The target is carbon monoxide dehydrogenase subunit G from Lapillicoccus.

Target sequence: MAAVVRRTVDAPVDRVWATVTDFAGYGRWIPLTRMRTDPGEPRVGWQFGGFTGLGPVGFLDSMLVTVWEPPADGVSRATFSVRKTGYVLAGWADVVLEPRDAGTRTQLTWTEEIVPRPVAVGRLLAAVADPLTERLFGRAVDAMAAEAAQAGRPA

Starting minibinder sequence: SSIEILLKAFGLSPDSKDAFEKALDLLEKIQDSGGNDSPEAKEAIKELEKLEKENGPKFVDFVLQFPFF

The predicted pose of the binder on its target:
């Protein structure tokens, strides 16, 4: 069962895009997590991951970019998608940015389904867990949105 | 009850429900501090390590597997 977060962000699409695609910096929004990425710029086939851990306990959450459609001219609709490729977590995420108010704001729609493997069992567990997992996920998206909005503000 | 079902499915005691809810609060504190290195995050990490000692490493493995992406 997929979780969806929708927010209207007080920033143009290119600013929101730059924030939500800063994969190397995701550790500032995801607790106990250190990020690594492929070299170069993201594109379809580009990989990144996070190691989430506490002391000797942890796991690698790996992602593969499956859709990469950055904004043209900084104010067009933009989207990216990822698929989880690690051994612990399965799933996917779709992020869609749509211009609003003559390009001064962005409608951010973040949809994801994340389940522990094996997937058949993990989907049953995720259906029970979804309200709890949305708790941290929604807060991370809120922090991204706030950061994007602040970056465009006069001092 | 949902937490108790998940704990049982992961081979943990349902008595760990209060510890799990506390662990989520601590993860939110780390999240709000903007990373793992702030004084607030370090304090929360110490409390999580205490919960691991009290509840076992399987408990922390369960906590860490909730999606955070």

All structures and binding outcomes described here are computed predictions, not measurements.

## Trial 1: L24I/Q31N

Versus the starting design, the L24I/Q31N variant is predicted to be the weaker binder. Binder Ile24 gains contact with target Leu136. The shorter Asn31 keeps Gln31's hydrogen bond to the target's Trp29 backbone but loses those to Arg139 and the Leu136 backbone, which may outweigh that gain. The starting sequence remains the working design.

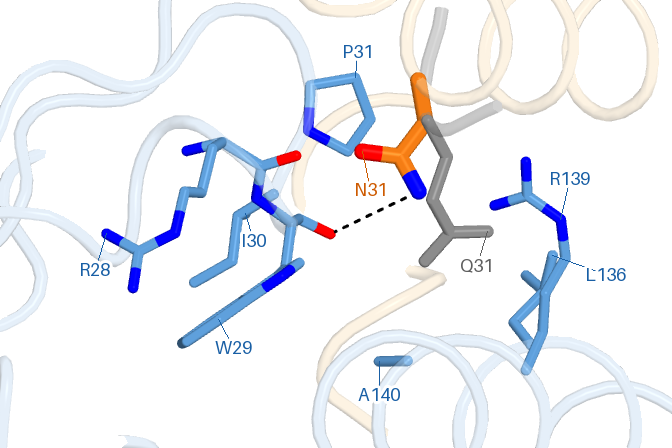
Q31N, with the old side chain gray, the new one orange and target residues, including Trp29, Leu136 and Arg139, blue. These views use one predicted model apiece and draw its polar contacts as dashes; the text counts only contacts that most of the models share.

## Trial 2: I30V/E52M

Carrying I30V/E52M, the binder is expected to attach about as firmly, and neither substitution is kept. Val30 retains target Pro31 but gives up Leu32, while Met52 rests against target Leu54, which glutamate only grazed. The hydrophobic loss and gain may cancel.

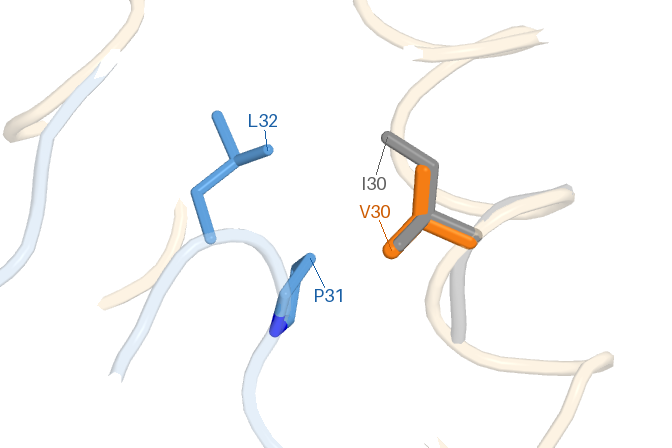
I30V beside target Pro31 and Leu32.

## Trial 3: E49D/L64R

For E49D/L64R, the prediction is much poorer binding, and the pair is dropped. In the working design, Glu49 lies against target Leu54, and Leu64 against target Gly53, Val57 and Phe59. The variant cannot be placed reliably, so its contacts are unknown. A charged arginine plausibly suits this nonpolar patch poorly, though Asp49 may contribute.

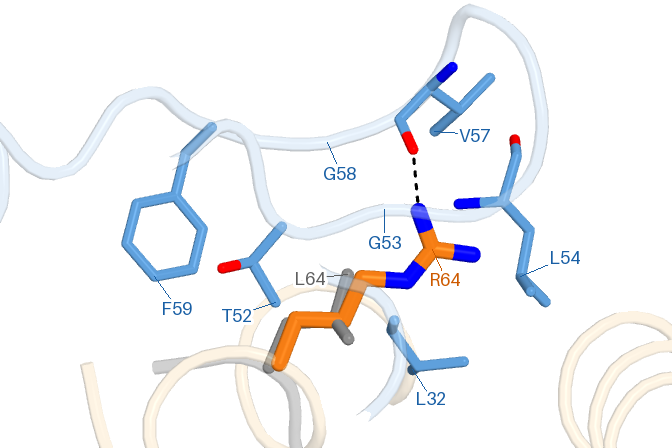
L64R with target Gly53, Val57 and Phe59.

## Trial 4: D61F

Introducing D61F increases the binder's predicted affinity. Asp61 hardly reaches target Val57, whereas phenylalanine lies against Val57, Phe59 and Val88. Replacing a carboxylate with an aromatic ring probably helps by burying these hydrophobic target side chains. D61F enters the working design.

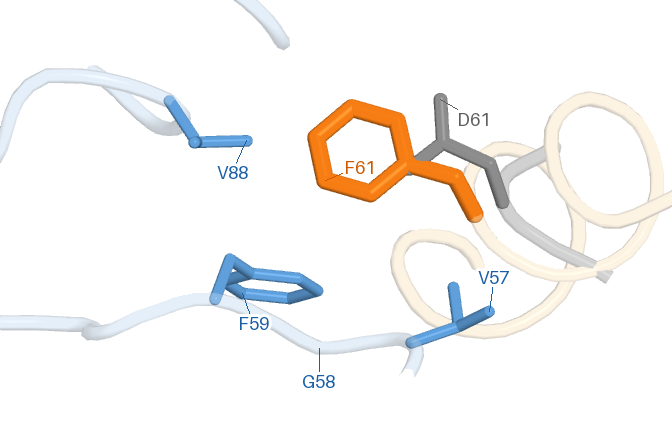
D61F beside target Val57, Phe59 and Val88.

## Trial 5: E28D/V60K

Against the working design, E28D/V60K is modelled as a far weaker binder and is discarded. Asp28 forms salt bridges with target Arg135 and Arg139 but loses glutamate's packing against Leu136. Lys60 keeps valine's contacts with target Leu54 and Val57 and adds a backbone hydrogen bond, yet binder Phe61 separates from target Val57 and Phe59. The added polar bonds apparently cannot repay the disturbed packing.

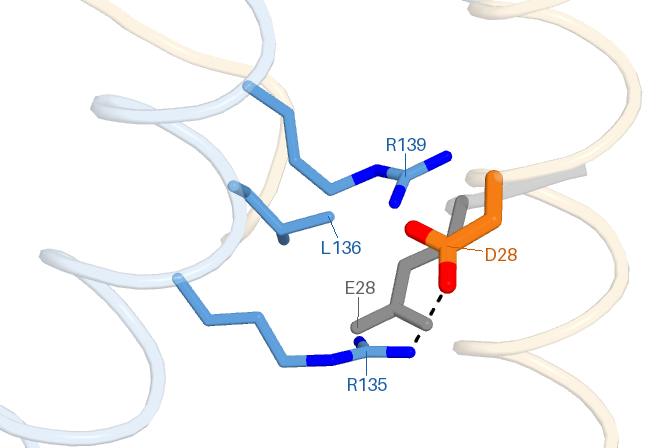
E28D beside target Arg135, Leu136 and Arg139.

## Trial 6: I45M

With I45M, the binder is predicted to hold on about equally well. Methionine preserves isoleucine's contact with target Leu32 and extends to Leu54, but ordering a more flexible side chain may offset the extra reach. Ile45 stays in the binder.

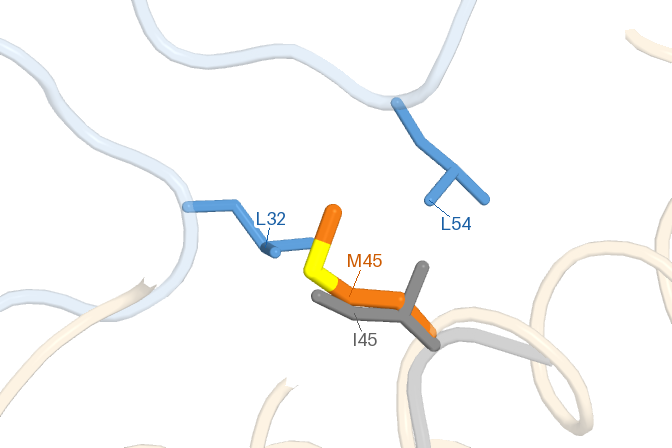
I45M beside target Leu32 and Leu54.

## Trial 7: F61Y

The computed result for F61Y is essentially unaffected binding. Tyrosine meets the same target residues as phenylalanine, Val57, Phe59 and Val88, suggesting that the ring does the work and the hydroxyl adds little. The working design keeps Phe61.

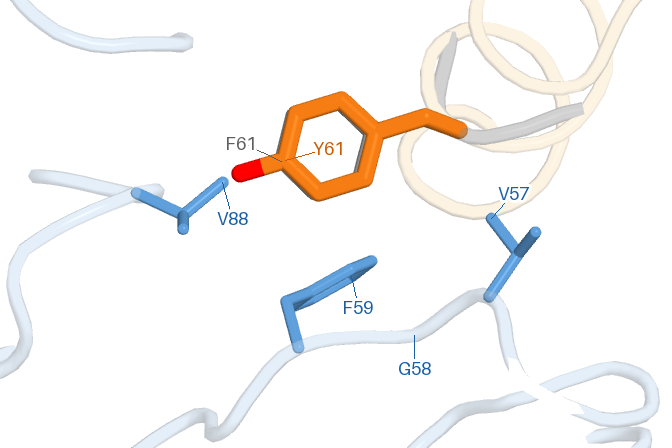
F61Y beside target Val57, Phe59 and Val88.

## Trial 8: G34P

Introducing G34P leaves predicted affinity about the same, and it is not adopted. Both glycine and proline in this loop only skim target Arg28. Nearby binder Asn36 loses its packing and hydrogen bond with target Leu32, at no evident cost.

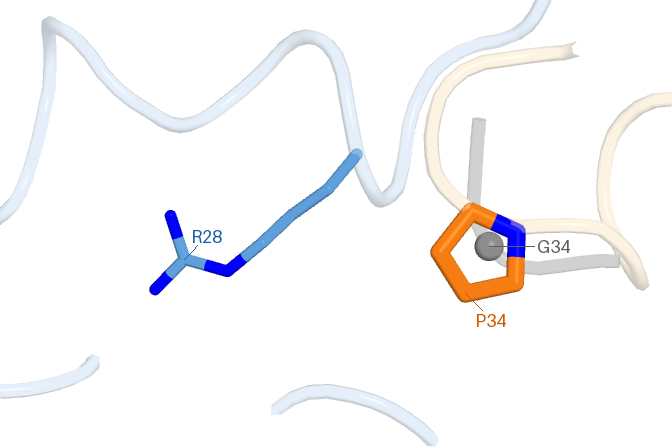
G34P near target Arg28.

## Trial 9: V60L

The V60L variant is predicted to bind about as well as the working design, which keeps Val60. Either side chain covers target Leu54 and Val57, so valine seems large enough for this hydrophobic site.

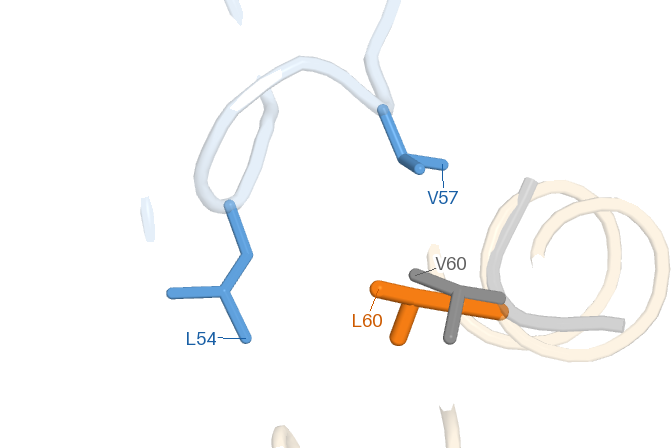
V60L beside target Leu54 and Val57.

## Trial 10: I5V/Q65L

Carrying I5V/Q65L, the binder is expected to attach more firmly. Val5 contacts target Val128 as isoleucine did. Leu65 keeps glutamine's contacts with target Phe59 and Leu89, though not Val88, and binder Phe69 gains target Leu125, Ala126 and Ala129. A better nonpolar match at position 65 is a plausible cause, but neither substitution is tested alone. Both are carried forward.

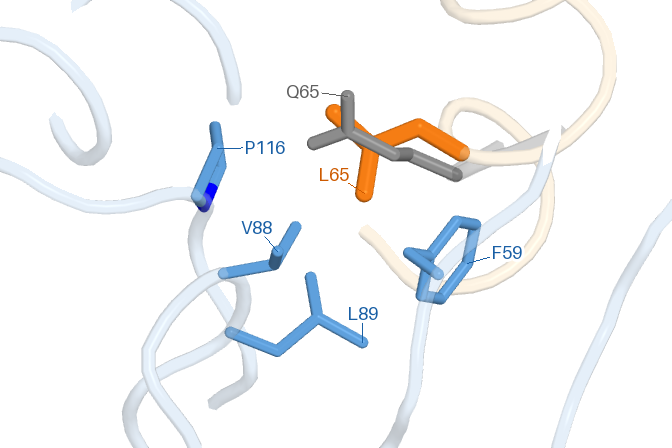
Q65L beside target Phe59, Val88 and Leu89.

## Trial 11: Q31L/E52R

For Q31L/E52R, computed binding is largely unaffected, and the pair is set aside. Leu31 exchanges glutamine's hydrogen bonds to target Trp29 and Arg139, and its Pro31 contact, for packing against Ala140. Arg52 settles against target Leu54 and Pro56, which glutamate scarcely met. These changes may balance.

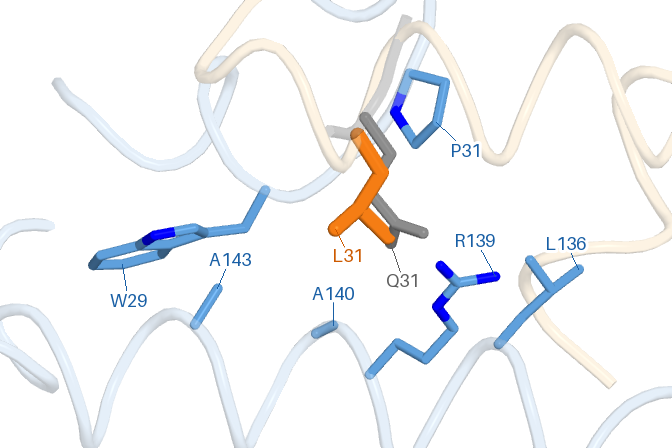
Q31L near target Trp29, Pro31, Arg139 and Ala140.

## Trial 12: D25N/L48Y

Introducing D25N/L48Y sharply decreases predicted affinity, so neither is retained. Neutral Asn25 loses aspartate's salt bridge to target Arg135. Tyr48 touches target Leu32 as well as Leu54, while binder Val60 loses its contact with the latter. Lost charge pairing, crowding by the larger ring, or both could be responsible.

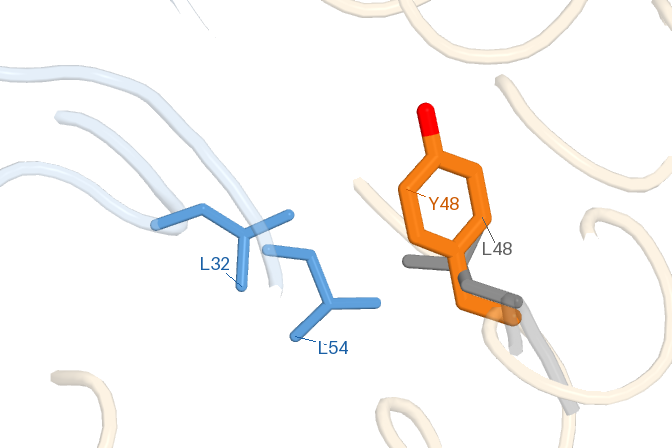
L48Y beside target Leu32 and Leu54.

## Trial 13: Q31L/F68A

Versus the working design, Q31L/F68A is predicted to be the stronger binder, and both substitutions are adopted. Leu31 again forgoes glutamine's hydrogen bonds but now nestles among target Trp29, Pro31, Arg139 and Ala140. Ala68 largely gives up phenylalanine's contacts with target Ile30, Thr52, Phe59 and Leu89. Since Q31L brings no gain alongside E52R, removing the ring may let the binder seat Leu31 more fully.

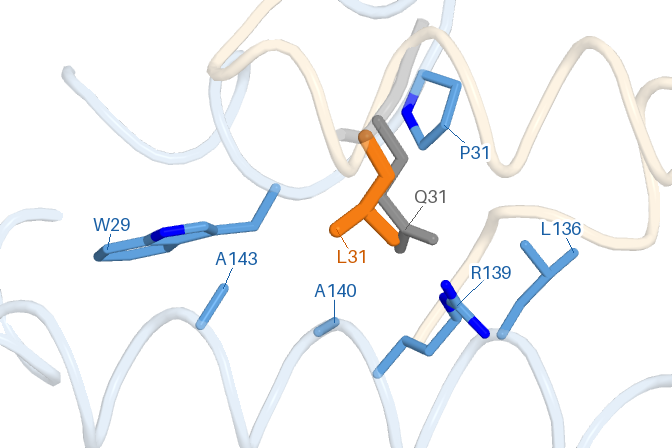
Q31L with target Trp29, Pro31, Arg139 and Ala140.

## Trial 14: L27A

With L27A, the binder is expected to attach less firmly. Leu27 spans target Pro31, Leu32 and Leu136, whereas alanine reaches only Pro31. The longer side chain probably matters because it links a target loop and helix through hydrophobic packing, and it is retained.

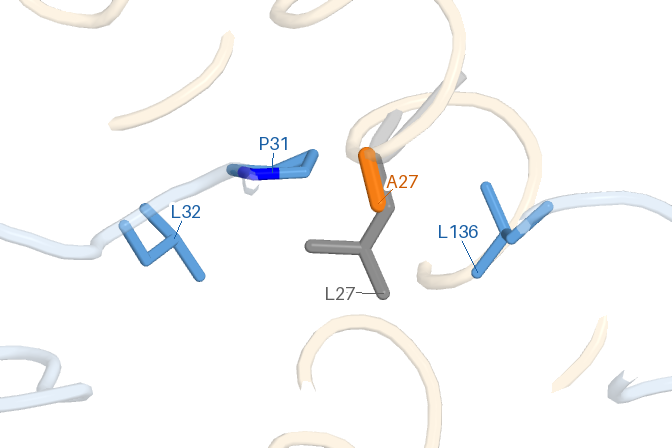
L27A beside target Pro31, Leu32 and Leu136.

## Trial 15: L48M/V60M

The prediction for L48M/V60M is little change in binding, and the working design stands. Met48 withdraws from leucine's partners, target Leu32 and Leu54, while Met60 preserves valine's contacts with target Leu54 and Val57. Both positions appear to tolerate a flexible nonpolar replacement.

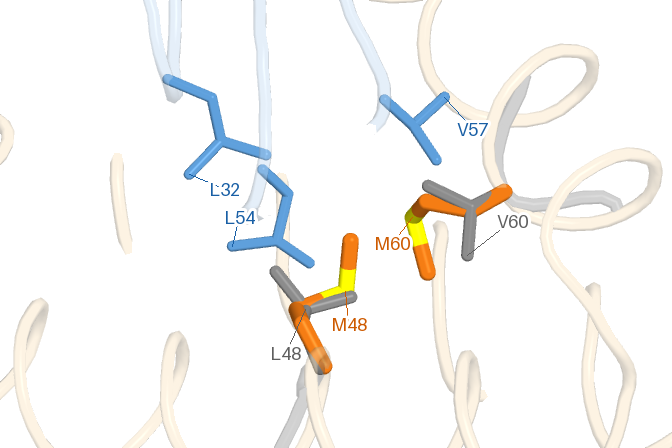
V60M and L48M near target Leu32, Leu54 and Val57.

## Trial 16: N36Y/L64R

Introducing N36Y/L64R greatly lowers predicted affinity, and the pair is rejected. Binder Asn36 hydrogen-bonds to the target backbone at Gly27, Leu32 and Thr33, and Leu64 sits against target Leu32, Thr52, Gly53 and Val57. No dependable bound arrangement emerges for the variant. Both L64R variants behave this way, which points to buried charge without excluding harm from Tyr36.

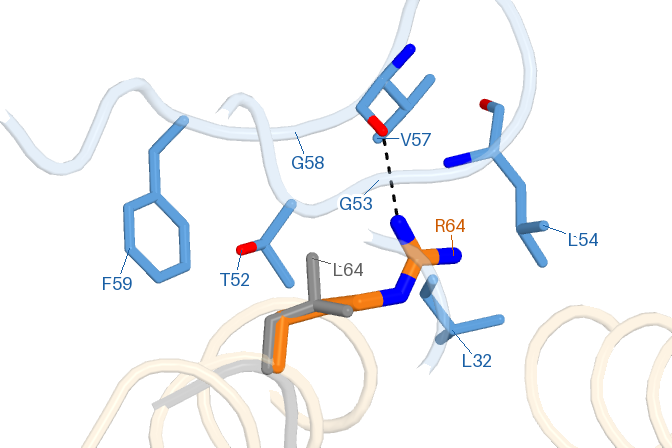
L64R with target Leu32, Thr52, Gly53 and Val57.

## Trial 17: E49D/F61L

Compared with the working design, E49D/F61L is modelled as the weaker binder and is not kept. The shorter Asp49 nearly loses target Leu54, and Leu61 retains target Val57 without the ring's reach to Phe59 and Val88. This fits an aromatic preference at position 61, although either substitution could contribute.

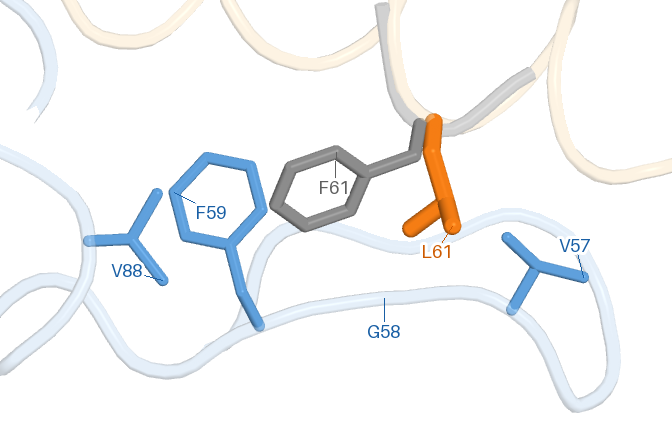
F61L near target Val57, Phe59 and Val88.

## Trial 18: A9I/F69Y

Carrying A9I/F69Y, the binder is predicted to attach far less firmly, and both are dropped. Ile9 touches target Leu125, as alanine does. Binder Phe69 occupies a pocket of target Trp29, Ile30, Trp110, Phe137, Ala140 and Met144, with its backbone hydrogen-bonded to Lys84. Tyr69 instead lies against target Ile114 and Thr133, perhaps because the nonpolar pocket cannot accommodate a hydroxyl.

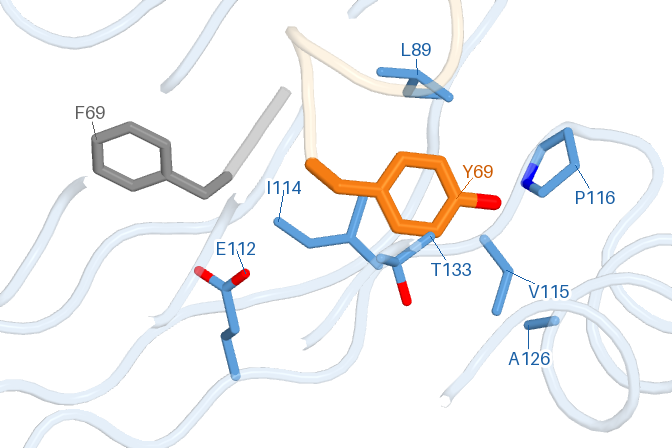
F69Y near target Ile114, Ala126 and Thr133.

## Trial 19: L64A/F69Y

For L64A/F69Y, the computed outcome is poorer binding, leaving the working design unchanged. Ala64 keeps target Thr52 but loses Leu32, Gly53 and Val57, and Tyr69 again leaves the pocket for target Ile114 and Thr133. Both losses may matter. The contacts do not explain why the penalty is smaller than with A9I/F69Y.

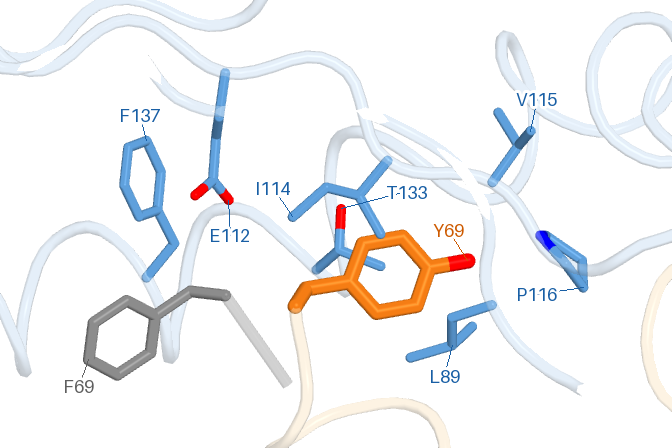
F69Y near target Ile114, Thr133 and Phe137.

## Final design

The best design overall is that of trial 13, carrying I5V/Q31L/D61F/Q65L/F68A. It is predicted to bind far more strongly than the starting design, and its interface is modelled with confidence.

Final sequence: SSIEVLLKAFGLSPDSKDAFEKALDLLEKILDSGGNDSPEAKEAIKELEKLEKENGPKFVFFVLLFPAF

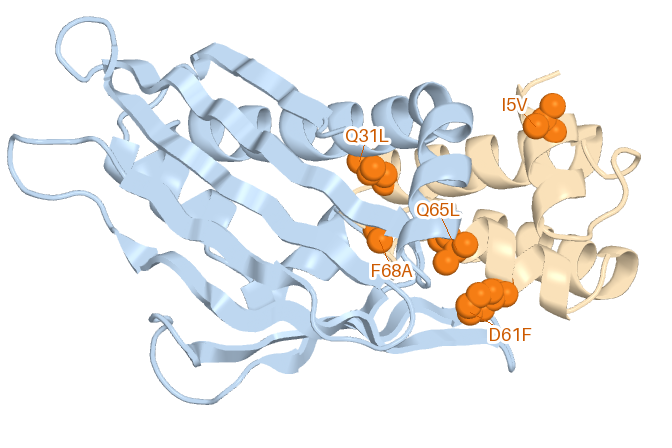
The final complex, with the target pale blue, the binder pale orange and side chains that differ from the start as orange spheres.

## What the target wants from a binder

The predictions favor hydrophobic coverage of the target's Leu32, Leu54, Val57, Phe59 and Val88. On the binder, this means an aromatic ring at 61, leucine at 64 and moderately sized nonpolar side chains at 45, 48 and 60. Binder Leu65 is favored in combination with Val5.

Around target Trp29, Pro31, Leu136 and Ala140, they favor binder Leu27, Phe69 in the nonpolar pocket, and Leu31 paired with a small Ala68. Acidic binder residues at 25, 28 and 32 complement target Arg135 and Arg139.

The predictions disfavor shortening binder Leu27 to alanine. On the less direct evidence of paired substitutions, they also argue against positive charge at 60 or 64, alanine at 64, tyrosine at 69, and neutralizing Asp25 while enlarging position 48. Added contacts alone do not ensure a predicted gain, especially when existing hydrophobic packing is disturbed.